# An antibody Fv against the UPF0235 protein A3840_02065

The target is A3840_02065, a UPF0235 family protein from Alphaproteobacteria, or possibly one domain of it.

Target sequence: MQASGLILHVRVTPNAGRDAIMGVESRDDGTSVLRVRVAAVPDKGKANAALMALLARALDVPKSSLSLVSGETGRIKALAVKGDADLLAARARALA

The binder is an antibody Fv with a heavy chain (HC) and a light chain (LC), each numbered sequentially.

Starting design: VH: QVQLQESGPGLVEPSGTLSLTCAVSGGSFSHLDYWTWVRQTPGTGLEWIGEIDYKGNTNYNPSLKSRVTISVDKSKNQFSLKLSSVIAADTAAYYCARIGLIRFGADYWGQGTLVTVSS VL: DIQMTQSPSSLSASVGDRVSITCRASQNIGDDLNWYQQKPGKAPKLLINAATTRQSGVPSRVSGSGSGTDFTLTISSLQSEDFATYYCQQNGRNSITFGQGTKVEIK

Computed backbone of the complex, before any changes:
């Protein structure tokens, strides 16, 4: 039985003027990535914390529902979001 | 939907304080948004004044920063602008606006209110 | 502080014409550029965000292009409702700045 939830792929720009979700970009391999800006400095711990706080706000879920799956040091990250998959998918589509 | 409405005195004396309030209606005062003031004159065009988020964090235009205070009153679903030590050049149409966290741009605007600095 | 320079300041064109408005940023802002339309007596209306993304309800004849420092708003076949002033706006740094505007007059 698979865990209920959603995996989000994001491209993070740190040290922005403000936190923002900029929409979805298509990658060369046909996958999609959500473009996200965070005001936090590029220190990987601070930027990752700001990213998770931002996405929790945008998806209306507890921050504890998010965990970093891959890309801890990179700008392209994968995050797991625990919860009702159908609800989370609808909320994620609204971010595009 | 969300509607924004500016209010405040339309005439302010030189060296006084311009004080405006923006009432937010048609929805909740959202944690997802930046609440923004912009002004416009025929000579200078559109000028961003500053913004405040739901938690009270502000970001101001550096050219105005020493004279600007933006605040939020969550209980009244309002945010406000104070601009101190006004001069004739501060005469403008003042708009409040929402910049969304998502689709980052000013997608809702008030109707604007003219404020004249004159004795 | 980032300066935004629009060109031209005004233009006249006929219905059906292709028109282009340019916006130059004094520093690289990536794609952090919005376009607004403003008609007399009205608040600005957001048309394009992130240099190229049309807002809901914006007709396909209106498009944005560019990145870095040079950006273009194009109206491929001008209609009577496109008479307005257009502003670019950067949001890639700590502050927000607007271009000085381009007035599009329908001849």
């Amino acid at each position: 039985m698979q865990a209920s939830g959603l995996i989000l792929h994001v491209r993070v720009t740190p040290n922005a003027g403000r936190d923002a979700i900029m929409g979805v970009e298509s990658r060369d391999d046909g996958t999609s990535v959500l473009r996200v800006r965070v005001a936090a400095v590029p220190d990987k711990g601070k930027a990752n914390a700001a990213l998770m706080a931002l996405l929790a706000r945008a998806l209306d879920v507890p921050k504890s529902s998010l965990s970093l799956v891959s890309g801890e040091t990179g700008r392209i990250k994968a995050l797991a979001v625990k919860g009702d998959a159908d609800l989370l998918a609808a909320r994620a589509r609204a971010l595009a | 939907q969300v509607q924004l409405q500016e209010s405040g005195p339309g005439l302010v004396e030189p060296s006084g304080t311009l004080s405006l309030t923006c009432a937010v209606s048609g929805g909740s005062f959202s944690h997802l948004d930046y609440w923004t003031w912009v002004r416009q004159t025929p000579g200078t065009g559109l000028e961003w004044i500053g913004e405040i988020d739901y938690k009270g964090n502000t970001n101001y235009n550096p050219s105005l920063k020493s004279r600007v205070t933006i605040s939020v009153d969550k209980s009244k679903n309002q945010f406000s602008l104070k601009l101190s030590s006004v001069i004739a050049a501060d005469t403008a149409a003042y708009y409040c606006a929402r910049i969304g966290l998502i689709r980052f741009g000013a997608d809702y605007w008030g109707q604007g209110t003219l404020v004249t600095v004159s004795s | 502080d980032i300066q935004m320079t629009q060109s031209p300041s005004s233009l006249s064109a006929s219905v059906g014409d292709r028109v282009s408005i340019t916006c130059r940023a004094s520093q690289n802002i990536g794609d952090d550029l919005n376009w607004y339309q403003q008609k007399p007596g009205k608040a600005p209306k957001l048309l394009i965000n992130a240099a190229t993304t049309r807002q809901s309800g914006v007709p396909s004849r209106v498009s944005g292009s560019g990145s870095g420092t040079d950006f273009t708003l194009t109206i491929s076949s001008l209609q009577s409702e496109d008479f307005a002033t257009y502003y670019c706006q950067q949001n890639g740094r700590n502050s927000i700045t607007f271009g000085q505007g381009t007035k599009v007059e329908i001849k």

The site on the target runs from a loop containing Gly17, Arg18 and Asp19 into a strand containing Ala20, Ile21 and Met22. It includes the helical residues Leu54, Arg57, Ala58, Ala94 and Leu95, the terminal Ala96, and the strand residues Arg11, Glu25, Arg35 and Arg37.

Every structure here is predicted, and every verdict on binding is drawn from those predictions without any measurement. Each candidate is made from the best design so far, called the template, and compared with it.

## The HC loops and the neighboring LC surface

What happens on changing HC isoleucine 102 to threonine, where the isoleucine in the third HC loop rests against the target's Ile21 and Leu95? The calculation disfavors it and cannot place the binder reliably. Threonine is smaller and carries a hydroxyl, so it probably covers these hydrocarbon side chains poorly.

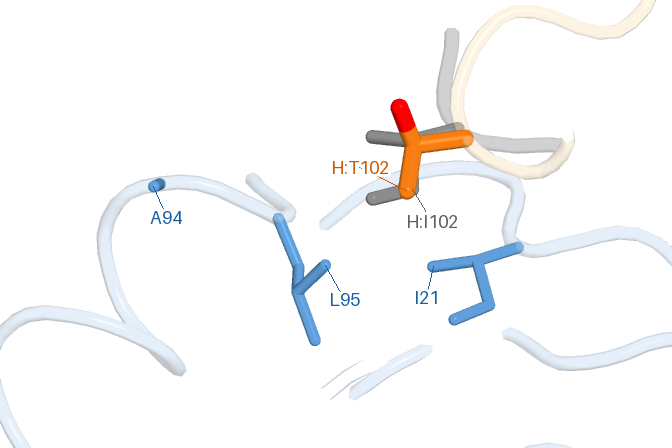
HC isoleucine 102 to threonine near target Ile21, Ala94 and Leu95, with the old side chain gray, the new one orange and the target's residues blue. The close-ups each come from a single predicted structure, whose polar contacts are dashed; the text follows the consensus of the predictions, so the two can differ.

How does HC tyrosine 34 to serine fare together with LC asparagine 91 to aspartate? The tyrosine lies against target Arg18 and hydrogen-bonds to the backbone of target Asp19, while the asparagine's backbone bonds to target Arg37. The pair is disfavored, and its binding mode is uncertain. Serine lacks the ring and reach of tyrosine, a plausible cause, but the two effects cannot be separated here.

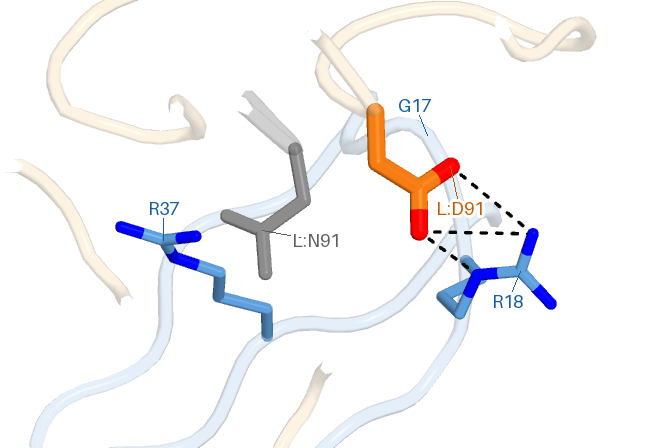
LC asparagine 91 to aspartate, with target Gly17, Arg18 and Arg37.

What about LC asparagine 49 to isoleucine, at a framework position that only grazes target Met22? The calculation has no real preference, so the template stays. The isoleucine finds no lasting contact, and HC Leu101 loses its touch on target Asp19. This position seems too peripheral for extra hydrocarbon to matter.

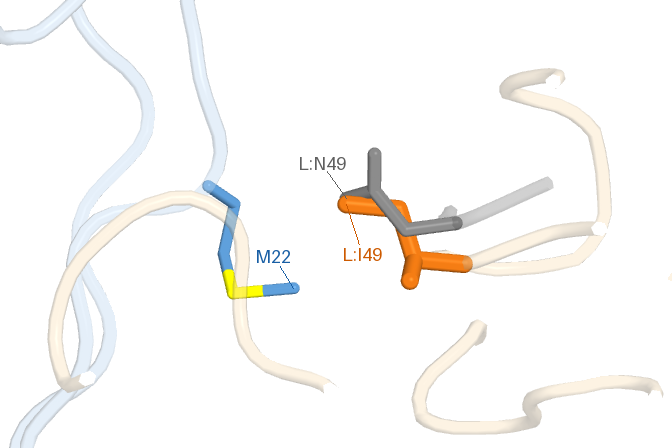
LC asparagine 49 to isoleucine, beside target Met22.

Does it matter if we change HC leucine 32 to isoleucine, given that the leucine in the first HC loop leans on target Arg57? This substitution is disfavored, with no dependable model of the complex. The residues are isomers, so shape is the likely issue: isoleucine branches next to the backbone and may fit the loop or the arginine less well.

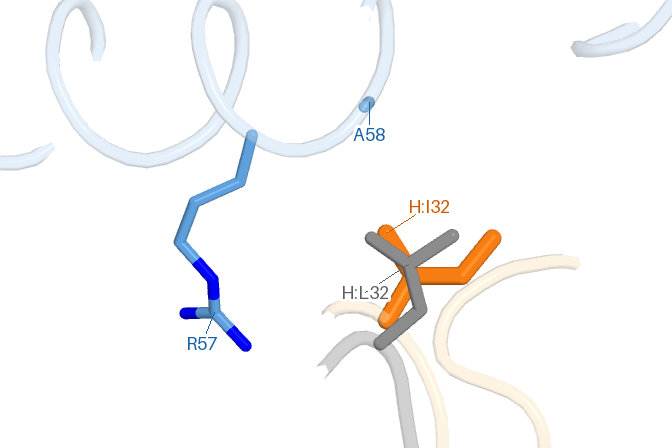
HC leucine 32 to isoleucine, near target Arg57 and Ala58.

What follows from combining HC tyrosine 34 to glutamate with HC phenylalanine 104 to tryptophan? Both original rings touch target Arg18; the tyrosine also bonds to the target's Asp19 backbone, and the phenylalanine contacts its Ala20 and Met22. The calculation disfavors the combination and leaves its placement in doubt. Losing one ring or enlarging the other could each be responsible.

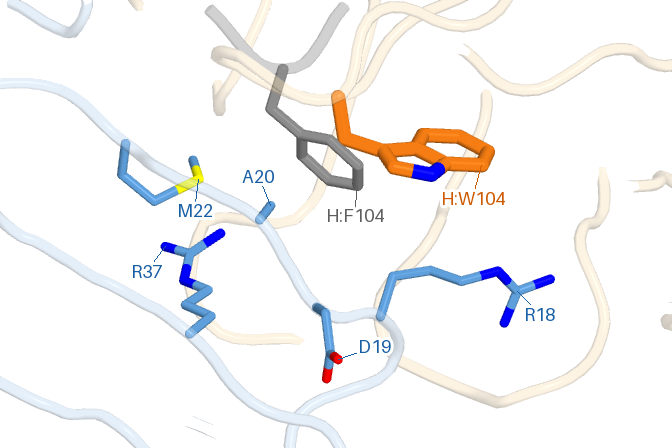
HC phenylalanine 104 to tryptophan, with target Arg18, Asp19, Ala20, Met22 and Arg37.

What of HC leucine 101 to asparagine? The leucine touches target Asp19, Ala20 and Leu54, and forms a backbone-to-backbone hydrogen bond with target Ile21. The candidate is disfavored, and no trustworthy arrangement emerges. Asparagine could in principle keep the backbone bond, so the likelier problem is a small polar amide facing a largely nonpolar surface.

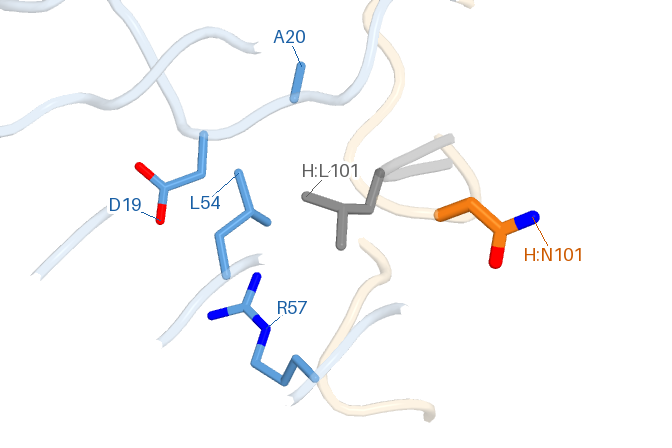
HC leucine 101 to asparagine, superposed near target Asp19, Ala20, Leu54 and Arg57.

## The LC loops beside the target's strands

What does LC glycine 30 to arginine do, at a position in the first LC loop with no regular target contact? It is favored by the calculation and enters the template. The arginine forms a salt bridge with target Glu25, although it also approaches the positive target residues Arg11 and Arg35. The new ion pair apparently outweighs that repulsion.

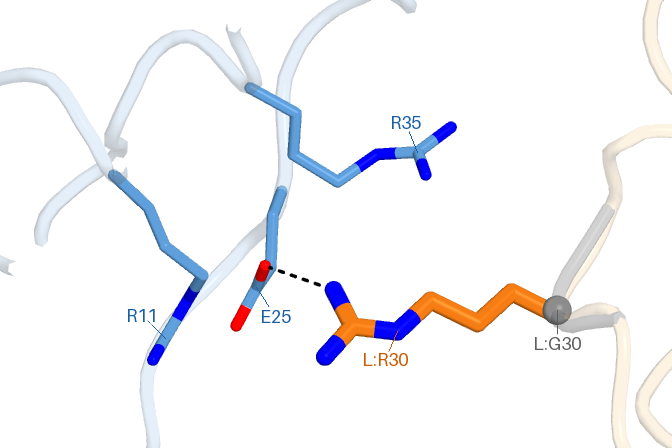
LC glycine 30 to arginine, superposed with target Arg11, Glu25 and Arg35.

How about LC alanine 50 to arginine, in the second LC loop, where the alanine makes no consistent contact? The calculation disfavors this candidate and settles on no reliable complex. A further positive charge near target Arg35 may be unwelcome in this template, though there are no contacts to confirm it.

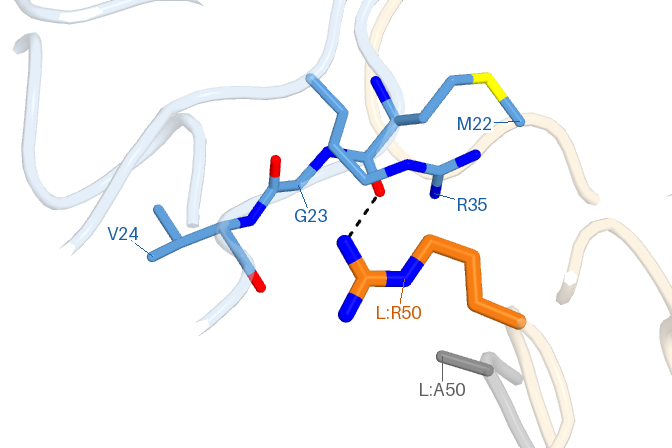
LC alanine 50 to arginine, with target Met22, Gly23, Val24 and Arg35.

## The third HC loop

What comes of HC leucine 101 to tyrosine, replacing the residue that meets target Asp19, Ala20 and Leu54 and pairs its backbone with Ile21? This one is strongly favored and becomes the template. The tyrosine keeps the backbone bond and lies against target Leu54 and Ala58. Elsewhere, HC Asn59 gains a bond to the target's Gly17 backbone and HC Arg103 reaches target Ala96, while HC His31 leaves target Arg57 and LC Asp31 loses its salt bridge with target Arg35. Taken with the asparagine result, this suggests that the helix rewards a broad, mostly nonpolar side chain.

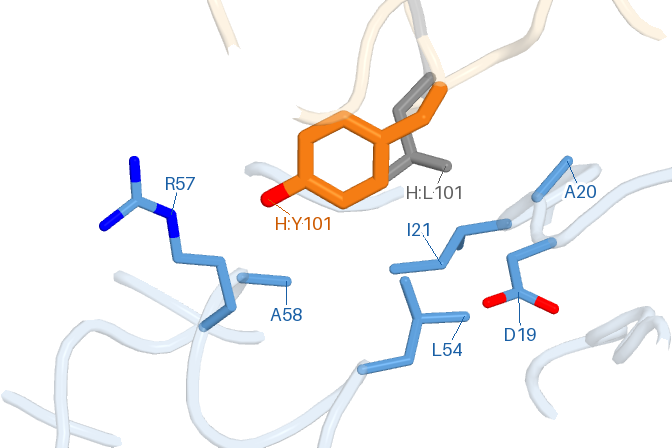
HC leucine 101 to tyrosine, with target Asp19, Ala20, Ile21, Leu54, Arg57 and Ala58.

What can we expect from HC glycine 105 to alanine, when the glycine has no sustained contact with the target? The calculation favors the substitution, and it is carried forward. The alanine makes no such contact either. HC Arg103 gains a hydrogen bond to the backbone of target Ala96, and LC Asn91 loses its bond to target Arg37. These contacts do not clearly explain the gain; alanine may steady the loop by restricting its backbone.

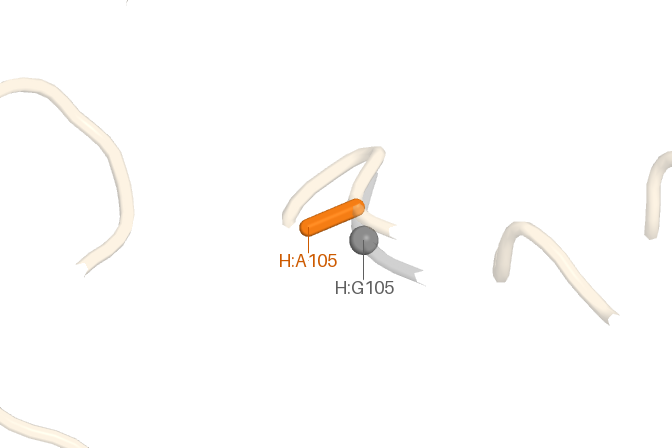
HC glycine 105 to alanine, with no target residue close enough to draw.

## Around the target's Arg18 and Arg37

How does HC tyrosine 34 to glutamate fare alone, offering an acid in place of the ring that meets target Arg18 and bonds to the Asp19 backbone? It is strongly disfavored, and the binder's position becomes uncertain. Glutamate could attract the arginine, but it has neither a flat face nor a hydroxyl to donate a hydrogen bond, and those seem to matter more.

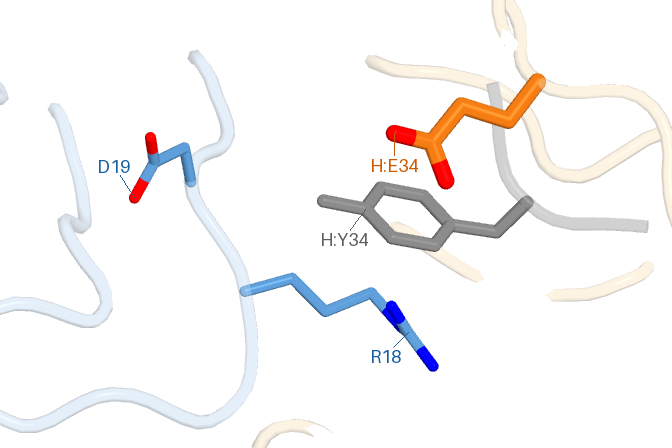
HC tyrosine 34 to glutamate, beside target Arg18 and Asp19.

What if LC alanine 50 to arginine comes with LC asparagine 91 to aspartate? In the current template the alanine just brushes target Met22, and the asparagine rests against it. The calculation favors the pair, and both join the template. LC Arg50 lies on target Met22, though near the like charge of Arg35, and the backbone of LC Asp91 bonds to target Arg37. LC Asp31 regains its salt bridge with target Arg35, while the bonds from HC Arg103 to target Ala96 and LC Asn94 to target Gly17 disappear.

Each substitution appeared earlier in a disfavored candidate. The aspartate may offset the arginine's charge, but the template has also changed, so neither can take the credit alone.

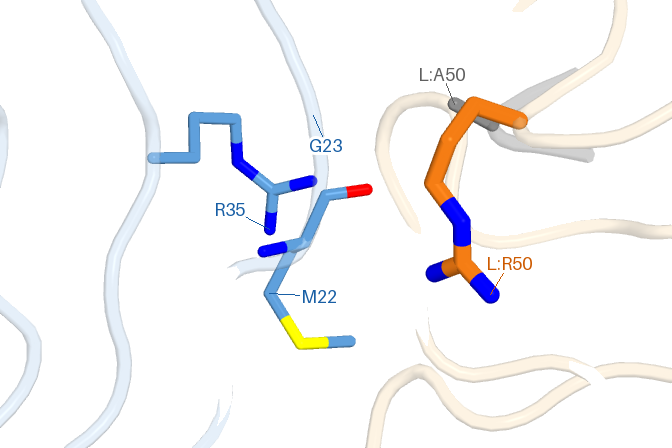
LC alanine 50 to arginine, with target Met22, Gly23 and Arg35.

With these LC residues in place, what becomes of HC tyrosine 34 to glutamate? The tyrosine still contacts target Arg18 and the Asp19 backbone. Again the calculation strongly disfavors the substitution and yields no convincing complex. The LC changes apparently cannot make up for the missing ring and hydroxyl.

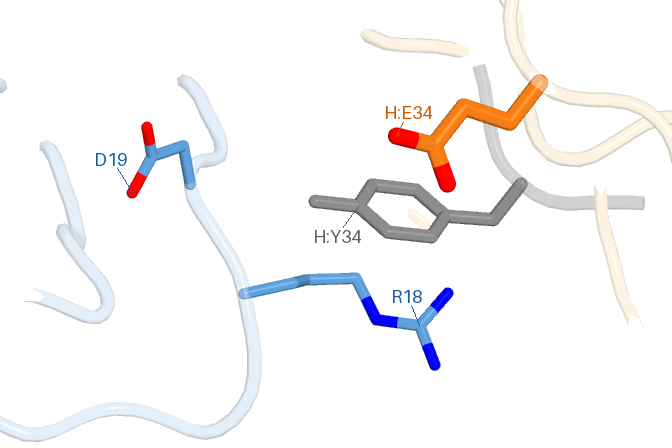
HC tyrosine 34 to glutamate, with target Arg18 and Asp19.

## The target's helices and its Arg18 loop

How does HC leucine 32 to methionine affect the position that leans on target Arg57? The candidate is neither favored nor disfavored, and leucine stays. Methionine keeps the contact. Like leucine, and unlike isoleucine, it has no branch next to the backbone, which may explain why it is tolerated.

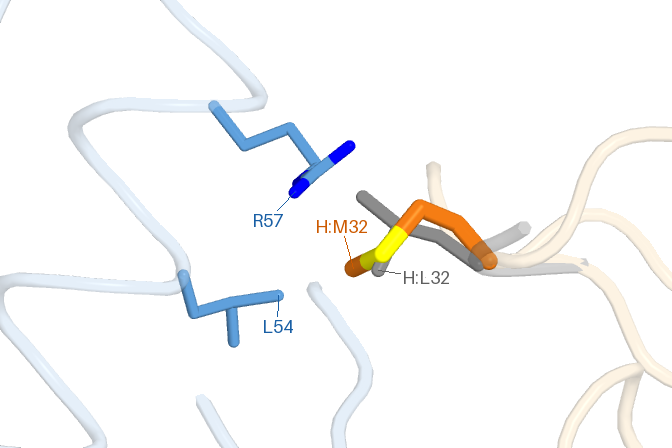
HC leucine 32 to methionine, near target Leu54 and Arg57.

What happens with HC arginine 103 to glutamine? The arginine pairs its backbone with target Ile21, hydrogen-bonds to the backbone of target Ala94 and touches Ala96. The calculation strongly disfavors glutamine and cannot position the binder with confidence. Backbone carbonyls at the end of a helix suit a positive hydrogen-bond donor, and glutamine is probably too short and neutral to serve.

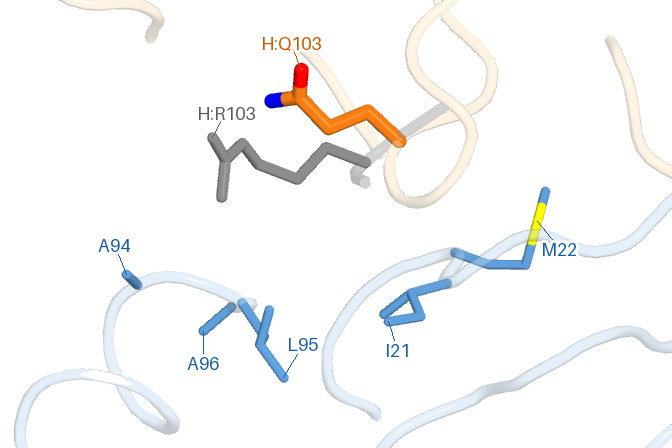
HC arginine 103 to glutamine, superposed near target Ile21, Met22, Ala94, Leu95 and Ala96.

What does HC tyrosine 34 to alanine do to the position that contacts target Arg18 and the Asp19 backbone? It is heavily disfavored. Alanine still touches Arg18 but cannot make the bond to Asp19. HC Asn59 loses its bond to target Gly17 and LC Asn94 its bond to target Arg18, although HC Arg103 recovers one to target Ala96. The tyrosine seems to support a wider network around this target loop.

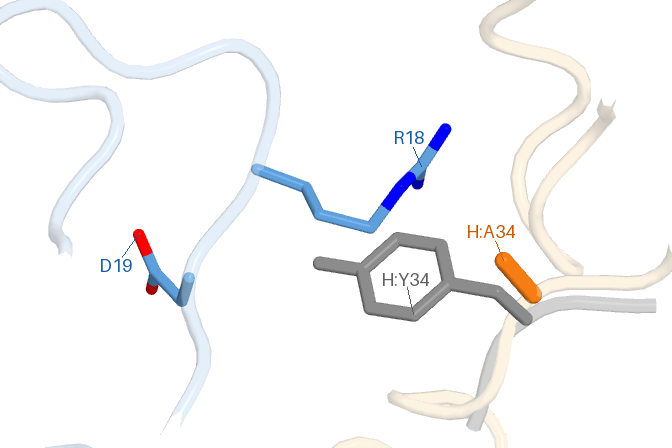
HC tyrosine 34 to alanine, beside target Arg18 and Asp19.

And HC arginine 103 to tyrosine, which puts a ring where the arginine meets target Ile21, Ala94 and Ala96? The calculation comes out strongly against it, with no secure binding mode. Tyrosine has size and a hydroxyl, yet shares glutamine's fate. That points to arginine's combination of charge and flexible reach.

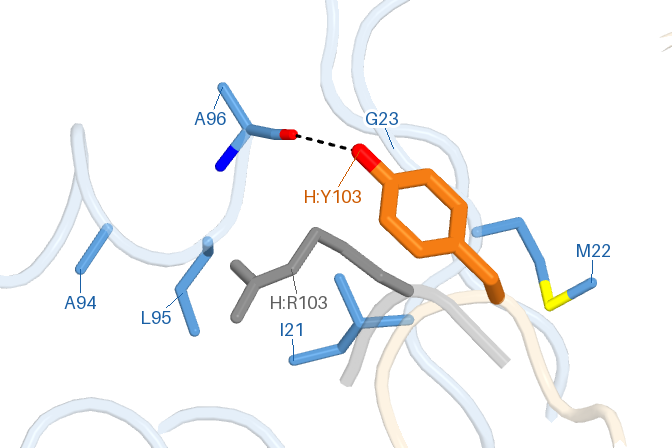
HC arginine 103 to tyrosine, with target Ile21, Met22, Gly23, Ala94, Leu95 and Ala96.

What results from HC glutamate 51 to aspartate, shortening an acid in the second HC loop that presses against target Arg18 and forms a salt bridge with it? This candidate is favored and becomes the template. Aspartate keeps the salt bridge without the close packing. HC Asn59 now rests against target Arg18, and LC Asn94 regains its bond to the target's Gly17 backbone. The shorter acid may leave the target loop more room to settle.

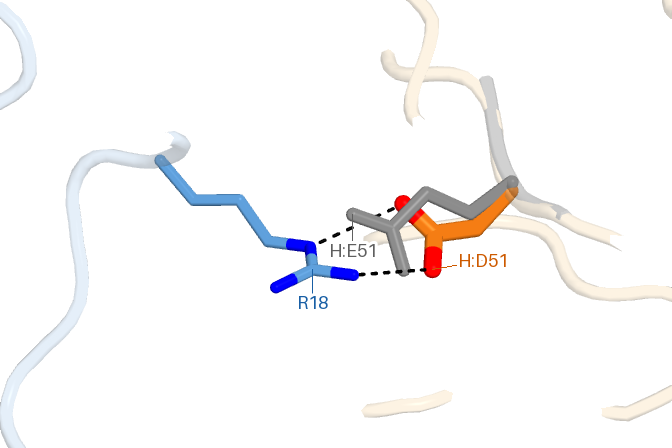
HC glutamate 51 to aspartate, beside target Arg18.

## The whole interface

The best design overall carries HC Asp51, Tyr101 and Ala105 with LC Arg30, Arg50 and Asp91. The calculation strongly favors it over the starting design and predicts its interface with confidence.

Final design: VH: QVQLQESGPGLVEPSGTLSLTCAVSGGSFSHLDYWTWVRQTPGTGLEWIGDIDYKGNTNYNPSLKSRVTISVDKSKNQFSLKLSSVIAADTAAYYCARIGYIRFAADYWGQGTLVTVSS VL: DIQMTQSPSSLSASVGDRVSITCRASQNIRDDLNWYQQKPGKAPKLLINRATTRQSGVPSRVSGSGSGTDFTLTISSLQSEDFATYYCQQDGRNSITFGQGTKVEIK

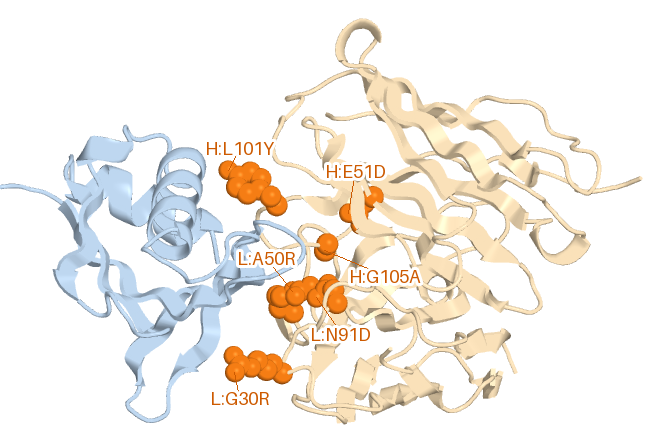
The whole final complex, with the target pale blue, the binder pale orange and the side chains that differ from the start as orange spheres.

What, then, does this target want? The predictions favor a third HC loop that pairs its backbone with target Ile21 and presents a broad tyrosine at 101 toward Leu54 and Ala58, a nonpolar isoleucine at 102 toward Leu95, and an arginine at 103 toward the Ala94 backbone. Alanine is preferred to glycine at HC 105.

Around target Arg18, they favor tyrosine at HC 34 and a short acid at HC 51, with HC Phe104 retained alongside. Against target Arg57, leucine or methionine serves at HC 32. On the LC side they favor Arg30 reaching target Glu25, and Arg50 together with Asp91, while the untested Asp31 and Asp32 meet the target's Arg35 and Arg37.

The predictions argue against small polar residues at HC 101 or 102, isoleucine at HC 32, and giving up HC Tyr34 or Arg103. They also counsel caution about adding LC Arg50 on its own beside this arginine-rich surface.